# Reading an antibody interface on a MerR family regulator

The starting design is an antibody Fv that rests CDR-H2, CDR-H3, CDR-L1 and CDR-L3 on a mostly helical surface of a MerR family transcriptional regulator from Actinomycetes. Every structure here is predicted, and every effect comes from comparing computed interfaces, with nothing measured.

Target: MRMKEMVQRTGVHERLLRYYEQQGLLAPTRLPSGYREYSDADVEAVRRIRSLLTAGLSTTVIAQVLPCVADDSDRLVPTCPDLVRRLQGERQRMTQEIEALQASRAMLDTVLNAAPSALASEHLQGV

Starting design: VH: QITLKESGPTLVKPTQTLTLTCTVSGFSLTSYAVHWIRQPPGKALEWLGVIFAGGRTLYNAAFMSRLTITKDNSKNQVVLTMNNMDPVDTATYYCARTEDFSLQFHYWGQGTLVTVSS VL: DIQMTQSPSSLSASVGDRVTITCKASQDVRHNLAWYQQKPGKAPKLLIYDASYRATGVPDRFSGSGYGTDFTFTISSLQPEDIATYFCQQANEFPLTFGQGTKLEIK

Backbone model:
Amino acid sequence: MRMKEMVQRTGVHERLLRYYEQQGLLAPTRLPSGYREYSDADVEAVRRIRSLLTAGLSTTVIAQVLPCVADDSDRLVPTCPDLVRRLQGERQRMTQEIEALQASRAMLDTVLNAAPSALASEHLQGV
Amino acid sequence: QITLKESGPTLVKPTQTLTLTCTVSGFSLTSYAVHWIRQPPGKALEWLGVIFAGGRTLYNAAFMSRLTITKDNSKNQVVLTMNNMDPVDTATYYCARTEDFSLQFHYWGQGTLVTVSS
Amino acid sequence: DIQMTQSPSSLSASVGDRVTITCKASQDVRHNLAWYQQKPGKAPKLLIYDASYRATGVPDRFSGSGYGTDFTFTISSLQPEDIATYFCQQANEFPLTFGQGTKLEIK
């Protein structure tokens, strides 16, 4: 399929599809005319790429790990031990960020709880 | 112990093809990608490209028309081929590997200086 | 391509001084930033990965911080052996790109 149908099938803008190709995430066949020809496998690859981006992986990581990812009924299955280790590392880093954000929110709550009641809420004045 | 070592000619004439070999030890090319990076004298490092463990390649668009990276897993060798060399391509050429998928390079070869002149 | 801009381009400091080098990315690279040390005639050595983590065997005086586009590399107490050029590198997207470097000298 050509670019227009690929955009239609994936819901992904042409510029982003070209970006995925530049990043080594897609490798569509080139016709003698130079036009891209996408396959149904490329449609599934785009869905996989977007899922991995949502999981917080960069395009550089995704470019290296796509061969290590299989589909199993709408879920991604890592097939390489090194990918499992990388995903565990990313998960741990996410956990650390969550804990840091929780600590920041707790500090903010402490500051807000110290505020005088008049500053924390304003009463509506009559008209 | 993980090592990478670049080898090949140190002098190349303009328009000639450069071929450099990176010989690796202490890891398998079937498990790790190898990158080529160069540094012109007194200038910033430039990423040239990568060959992934599975054999796919990705090249910097600035060099893509004249750059080929191949490998022989059984010989522990990664080969850089760059066509149509020009004096501006004078640089120290490195092969490098990461510890993981981060693309932050823990292991570098010693580098080889390639001079392109008449 | 993501352009990496370092500041300053060169720096002269005394043993024991605190040294700070900055790196700015033209686009968000999140935490995907490395710092390297390079001595004349040698390959780069990775000091800091993922913006803030020291590589194995790197002394505690070296540290990094930042997220997104603005990054800082610090040597808390400069030592004579720290004479080198220091580079940042983004690892968020291809092509991988490097800063121009900061040449550090000791007075």

Binder residues are marked HC (heavy chain) or LC (light chain), and unmarked residues belong to the target. Numbering runs sequentially along each chain.

HC Phe101 lies against Val61, Gln64, Val65 and Asp82, while HC Phe52 also meets Gln64 and HC Leu58 covers Gln23 and Gly24. The CDR-L3 backbone hydrogen-bonds to Gln23, Thr59 and Thr60. Further hydrogen bonds join LC Glu93 to Tyr19, LC His31 to Arg93, and LC Arg30 to the Gly56 backbone. Each mutant is built on and compared with the baseline, meaning the best design so far.

## CDR-H3 and CDR-L3 around Thr60 and Gln64

The first mutant combines HC L103P and LC F94P. HC Leu103 touches Thr60 and Gln64, while LC Phe94 rests on Gln23 and Thr60 and bonds to Gln23 through its backbone. Predicted affinity decreases sharply, and no reliable pose emerges. Proline restricts the backbone and lacks an amide hydrogen, so either replacement could disrupt its loop.

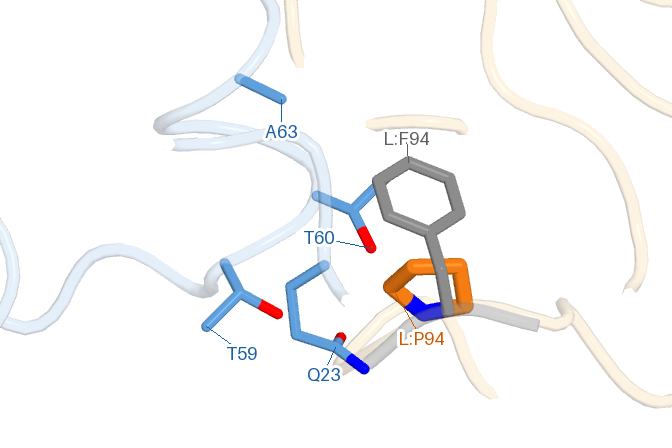
LC F94P beside Gln23, Thr59, Thr60 and Ala63, with the old side chain gray, the new one orange and target residues blue. In every panel, a dashed line is a polar contact in that particular model; the discussion ignores those that don't recur across predictions.

HC S102Q replaces a serine that only grazes Arg86. Predicted affinity is essentially unchanged, and the baseline stays. The glutamine brushes Gln64 and Arg86, apparently too lightly to matter. Elsewhere, LC Phe94 picks up Ala63 and HC Phe101 loses Val61.

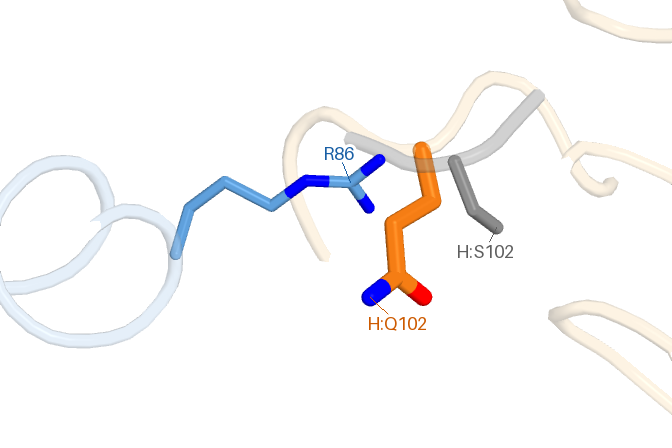
HC S102Q beside Arg86.

HC D100T with HC S102D changes two residues in glancing contact with Arg86. The pair is computed to be neutral and is not kept. HC Thr100 skims Asp82 and Arg85, and HC Asp102 skims Val61, Gln64 and Arg86, so moving the negative charge along the loop yields no salt bridge. LC Arg30 gains contact with Ser58, while HC Phe101 again loses Val61.

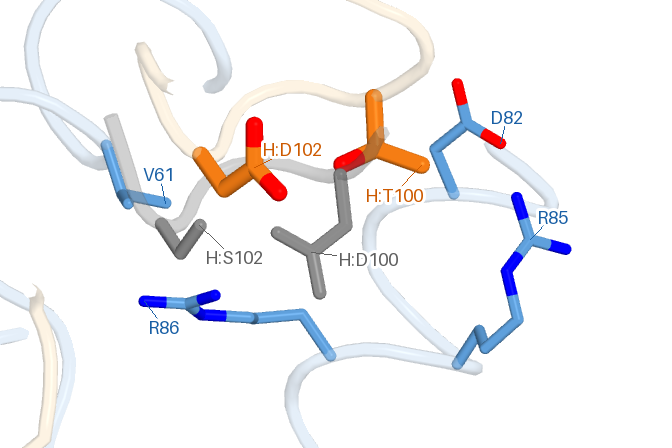
HC D100T and HC S102D with Val61, Asp82, Arg85 and Arg86.

HC F52Y and LC F94Y add a hydroxyl to each of two rings, the first lying on Gln64 and the second on Gln23 and Thr60. This mutant is predicted to bind more weakly. It cannot be placed with confidence, so contacts offer no explanation. One of the sites may lack room or a partner for a hydroxyl.

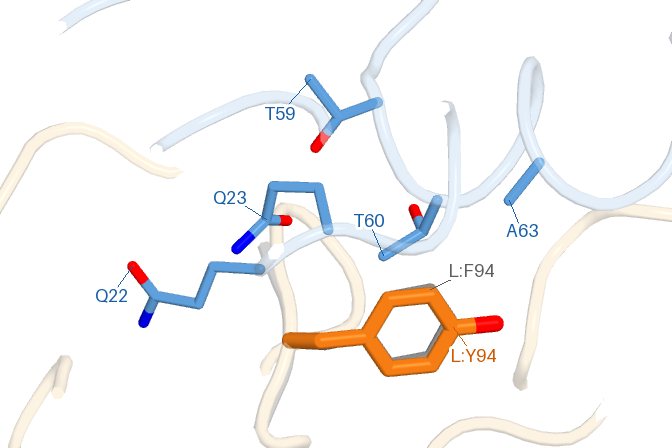
LC F94Y among Gln22, Gln23, Thr59, Thr60 and Ala63.

LC N92Y alters a residue whose backbone bonds to Thr59. The mutant is expected to bind about as well as the baseline and is set aside. Tyrosine keeps that bond, leans on Ser58 and makes backbone-to-backbone bonds with Thr59 and Thr60. The main chain probably does most of the work here.

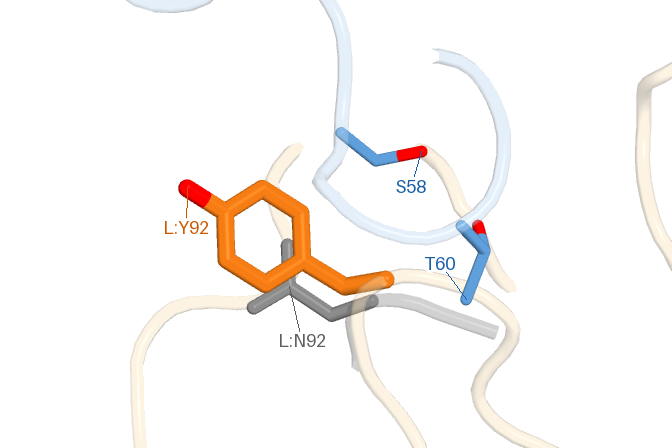
LC N92Y next to Ser58 and Thr60.

## The helical face from Asp82 to Arg93

In the mutant with HC G54D and HC D100K, the original glycine has no lasting target contact and the original aspartate just reaches Arg86. Predicted affinity is much higher, and both replacements enter the baseline. HC Lys100 lies against Asp82 and forms a salt bridge with it, whereas HC Asp54 merely brushes Pro67. HC Phe101 gives up its Val61 contact and its backbone bond to Gln64. Reversing the charge near Asp82 is a plausible explanation, although this pair does not isolate it.

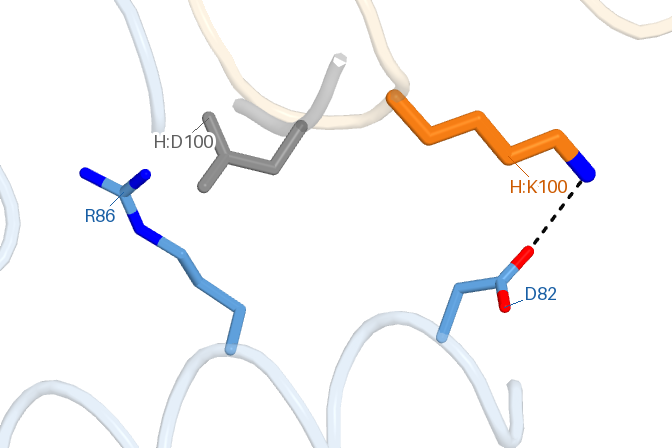
HC D100K with Asp82 and Arg86.

Next come HC T98L and LC H31F. The threonine hardly meets Gln64, while the histidine rests on Arg93 and hydrogen-bonds to it. The combination is computed to be unfavorable. HC Leu98 remains marginal, and LC Phe31 touches Glu90 and Arg93 without the hydrogen bond. HC Phe101 loses its packing against Gln64, though HC Arg56 gains a bond to the Gly24 backbone. A nonpolar ring may suit this charged patch poorly, but either replacement could be responsible.

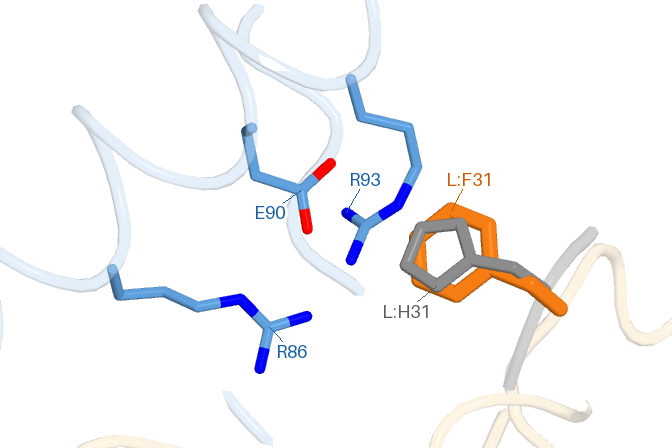
LC H31F near Arg86, Glu90 and Arg93.

LC N32Q lengthens a side chain that lightly touches Ser58 and Arg86. Predicted affinity holds roughly level, so asparagine stays. Glutamine does form a hydrogen bond to Ser58, but the gain may only repay the cost of shedding water and ordering a longer side chain.

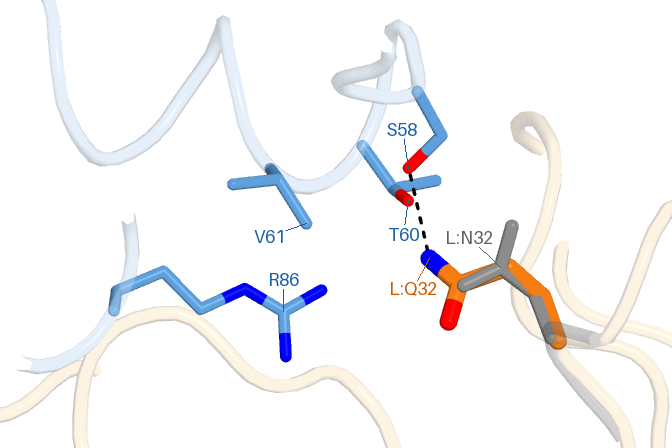
LC N32Q with Ser58, Thr60, Val61 and Arg86.

## The loops surrounding Thr60 to Cys68

HC A33T and HC S102F both sit near Gln64, which the alanine grazes and the serine now hydrogen-bonds through its backbone. The mutant is predicted to bind more tightly and becomes the baseline. HC Thr33 packs against Gln64, HC Phe102 keeps the backbone bond and lies on Arg86, and HC Phe101 recovers its backbone bond to Gln64. Aromatic rings pair well with arginine, which may offer something that glutamine and aspartate do not, but the threonine could share the credit.

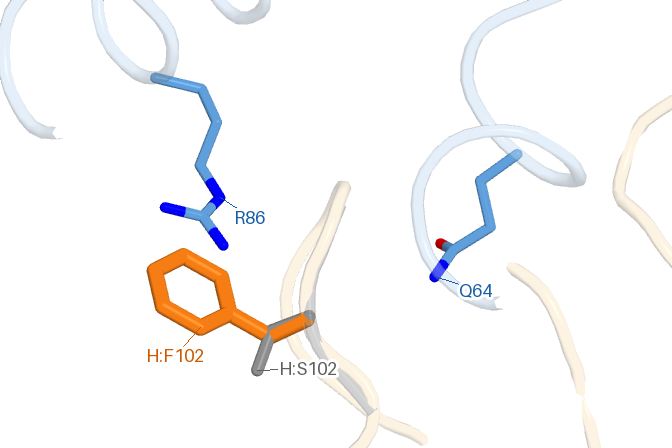
HC S102F with Gln64 and Arg86.

HC L103A shortens a leucine that now contacts Thr60 and Val61. Predicted affinity increases, and the alanine is carried forward. It retains only the Thr60 contact, so added packing does not explain the result. A small residue may let the loop settle more easily, without the backbone restriction of proline.

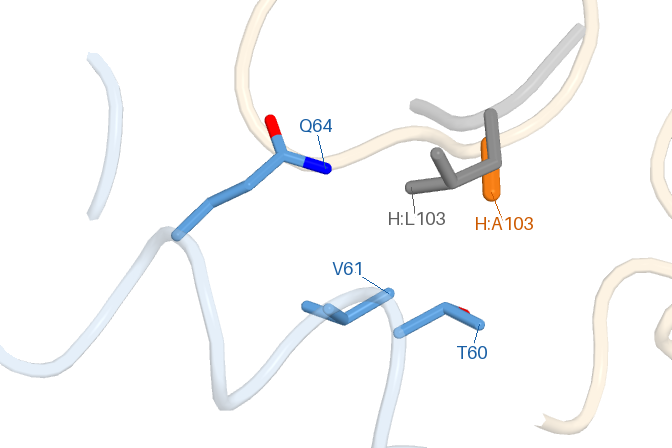
HC L103A beside Thr60, Val61 and Gln64.

HC R56E reverses the charge of a side chain that hydrogen-bonds to the Ala63 backbone. This is expected to be a far weaker binder, and its placement on the target is uncertain. Glutamate cannot donate a hydrogen bond to a backbone carbonyl as arginine can, which is a likely part of the penalty.

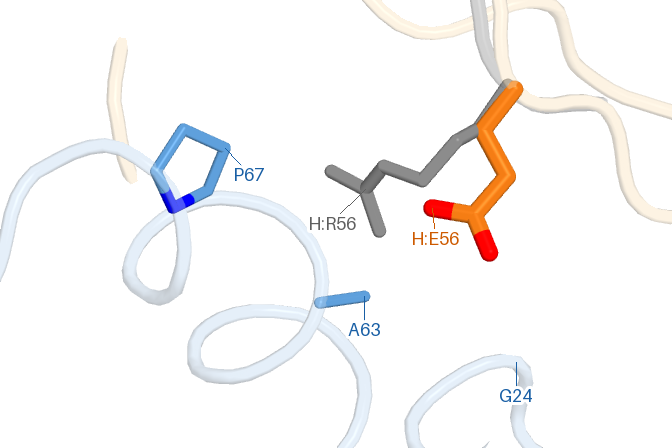
HC R56E, overlaid on the earlier design's pose, with Gly24, Ala63 and Pro67.

HC F101L replaces a ring nestled among Gln64, Val65, Cys68, Asp82, Leu83 and Arg86, at a position with backbone bonds to Gln64 and Arg86. Predicted affinity is lower. Leucine keeps most of these neighbors but loses Cys68 and the bond to Arg86, suggesting that it fills the pocket less well. A new hydrogen bond from LC His31 to Glu90 and a salt bridge from LC Asp50 to Arg86 evidently do not compensate.

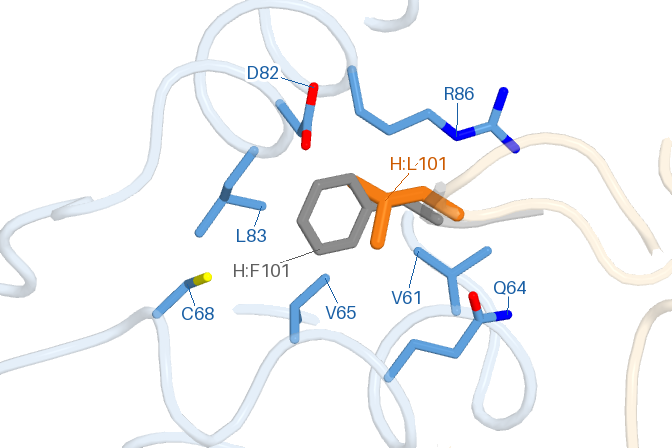
HC F101L among Val61, Gln64, Val65, Cys68, Asp82, Leu83 and Arg86.

HC E99T and LC F94R replace a glutamate at the edge of Gln64 and the ring on Gln23 and Thr60. The pair is computed to be strongly unfavorable. HC Thr99 has no persistent target contact. LC Arg94 keeps the backbone bond to Gln23 and the Thr60 contact, and adds a bond to the Thr60 backbone, but no longer packs against Gln23. Elsewhere, HC Thr33 gains packing on Gln64 and LC Tyr53 bonds to Gln96. Losing the ring may be costly, or the glutamate may help shape CDR-H3.

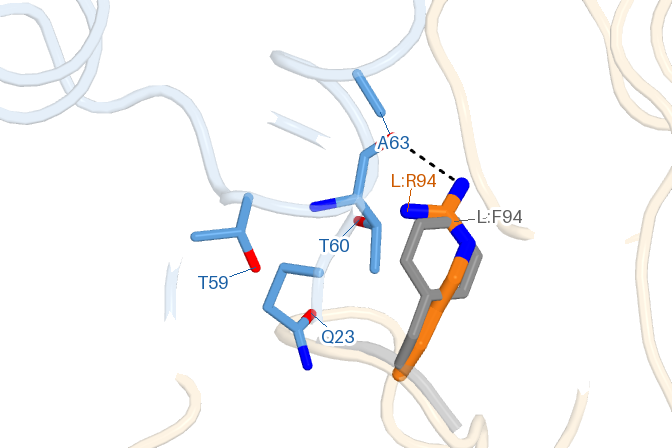
LC F94R beside Gln23, Thr59, Thr60 and Ala63.

HC D54G with HC F101L removes the aspartate that brushes Pro67 along with the ring that reaches Cys68. The mutant is predicted to bind more weakly. Glycine makes no stable contact, and leucine again loses Cys68 and the Arg86 bond. New contacts link HC Arg56 to the Gly24 backbone, LC Arg30 to Gly56, and LC His31 to Glu90. The outcome resembles that of HC F101L alone, suggesting that HC Asp54 contributes little.

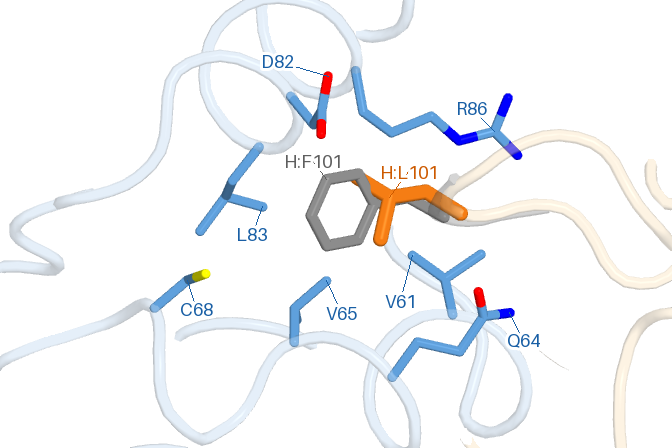
HC F101L in the double mutant, with Val61, Gln64, Val65, Cys68, Asp82, Leu83 and Arg86.

## The interface as a whole

The best design in the series carries HC A33T, HC G54D, HC D100K, HC S102F and HC L103A, and its predicted affinity is much higher than that of the start.

Final design: VH: QITLKESGPTLVKPTQTLTLTCTVSGFSLTSYTVHWIRQPPGKALEWLGVIFADGRTLYNAAFMSRLTITKDNSKNQVVLTMNNMDPVDTATYYCARTEKFFAQFHYWGQGTLVTVSS VL: DIQMTQSPSSLSASVGDRVTITCKASQDVRHNLAWYQQKPGKAPKLLIYDASYRATGVPDRFSGSGYGTDFTFTISSLQPEDIATYFCQQANEFPLTFGQGTKLEIK

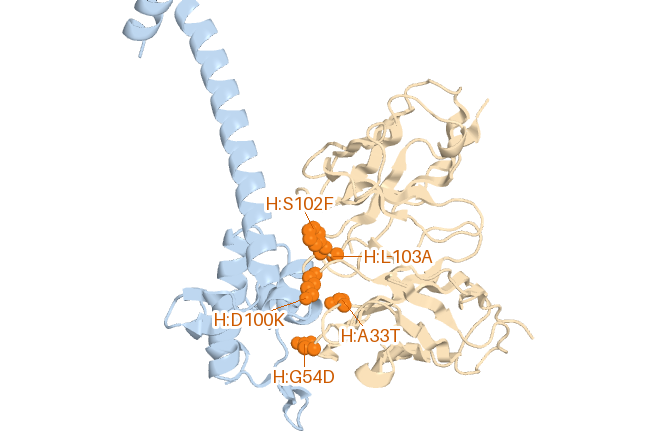
The final complex, with the target pale blue, the binder pale orange and side chains that differ from the start as orange spheres.

The predictions favor a CDR-H3 with a positive charge at HC 100 facing Asp82, phenylalanine at HC 101 among Val65, Cys68 and Leu83, an aromatic ring at HC 102 against Arg86, and a small residue at HC 103 beside Thr60. They also favor keeping HC Arg56 for the Ala63 backbone, phenylalanines at HC 52 and LC 94, and the CDR-L3 backbone bonds. Single replacements support the choices at HC 56, 101 and 103, while the other side-chain preferences rest on pairs.

They argue against an acid at HC 56 and leucine at HC 101 and, less specifically, against prolines in the contact loops or loss of the polar ring at LC 31. Extra hydrogen bonds alone, as at LC 32 and LC 92, bring no predicted gain.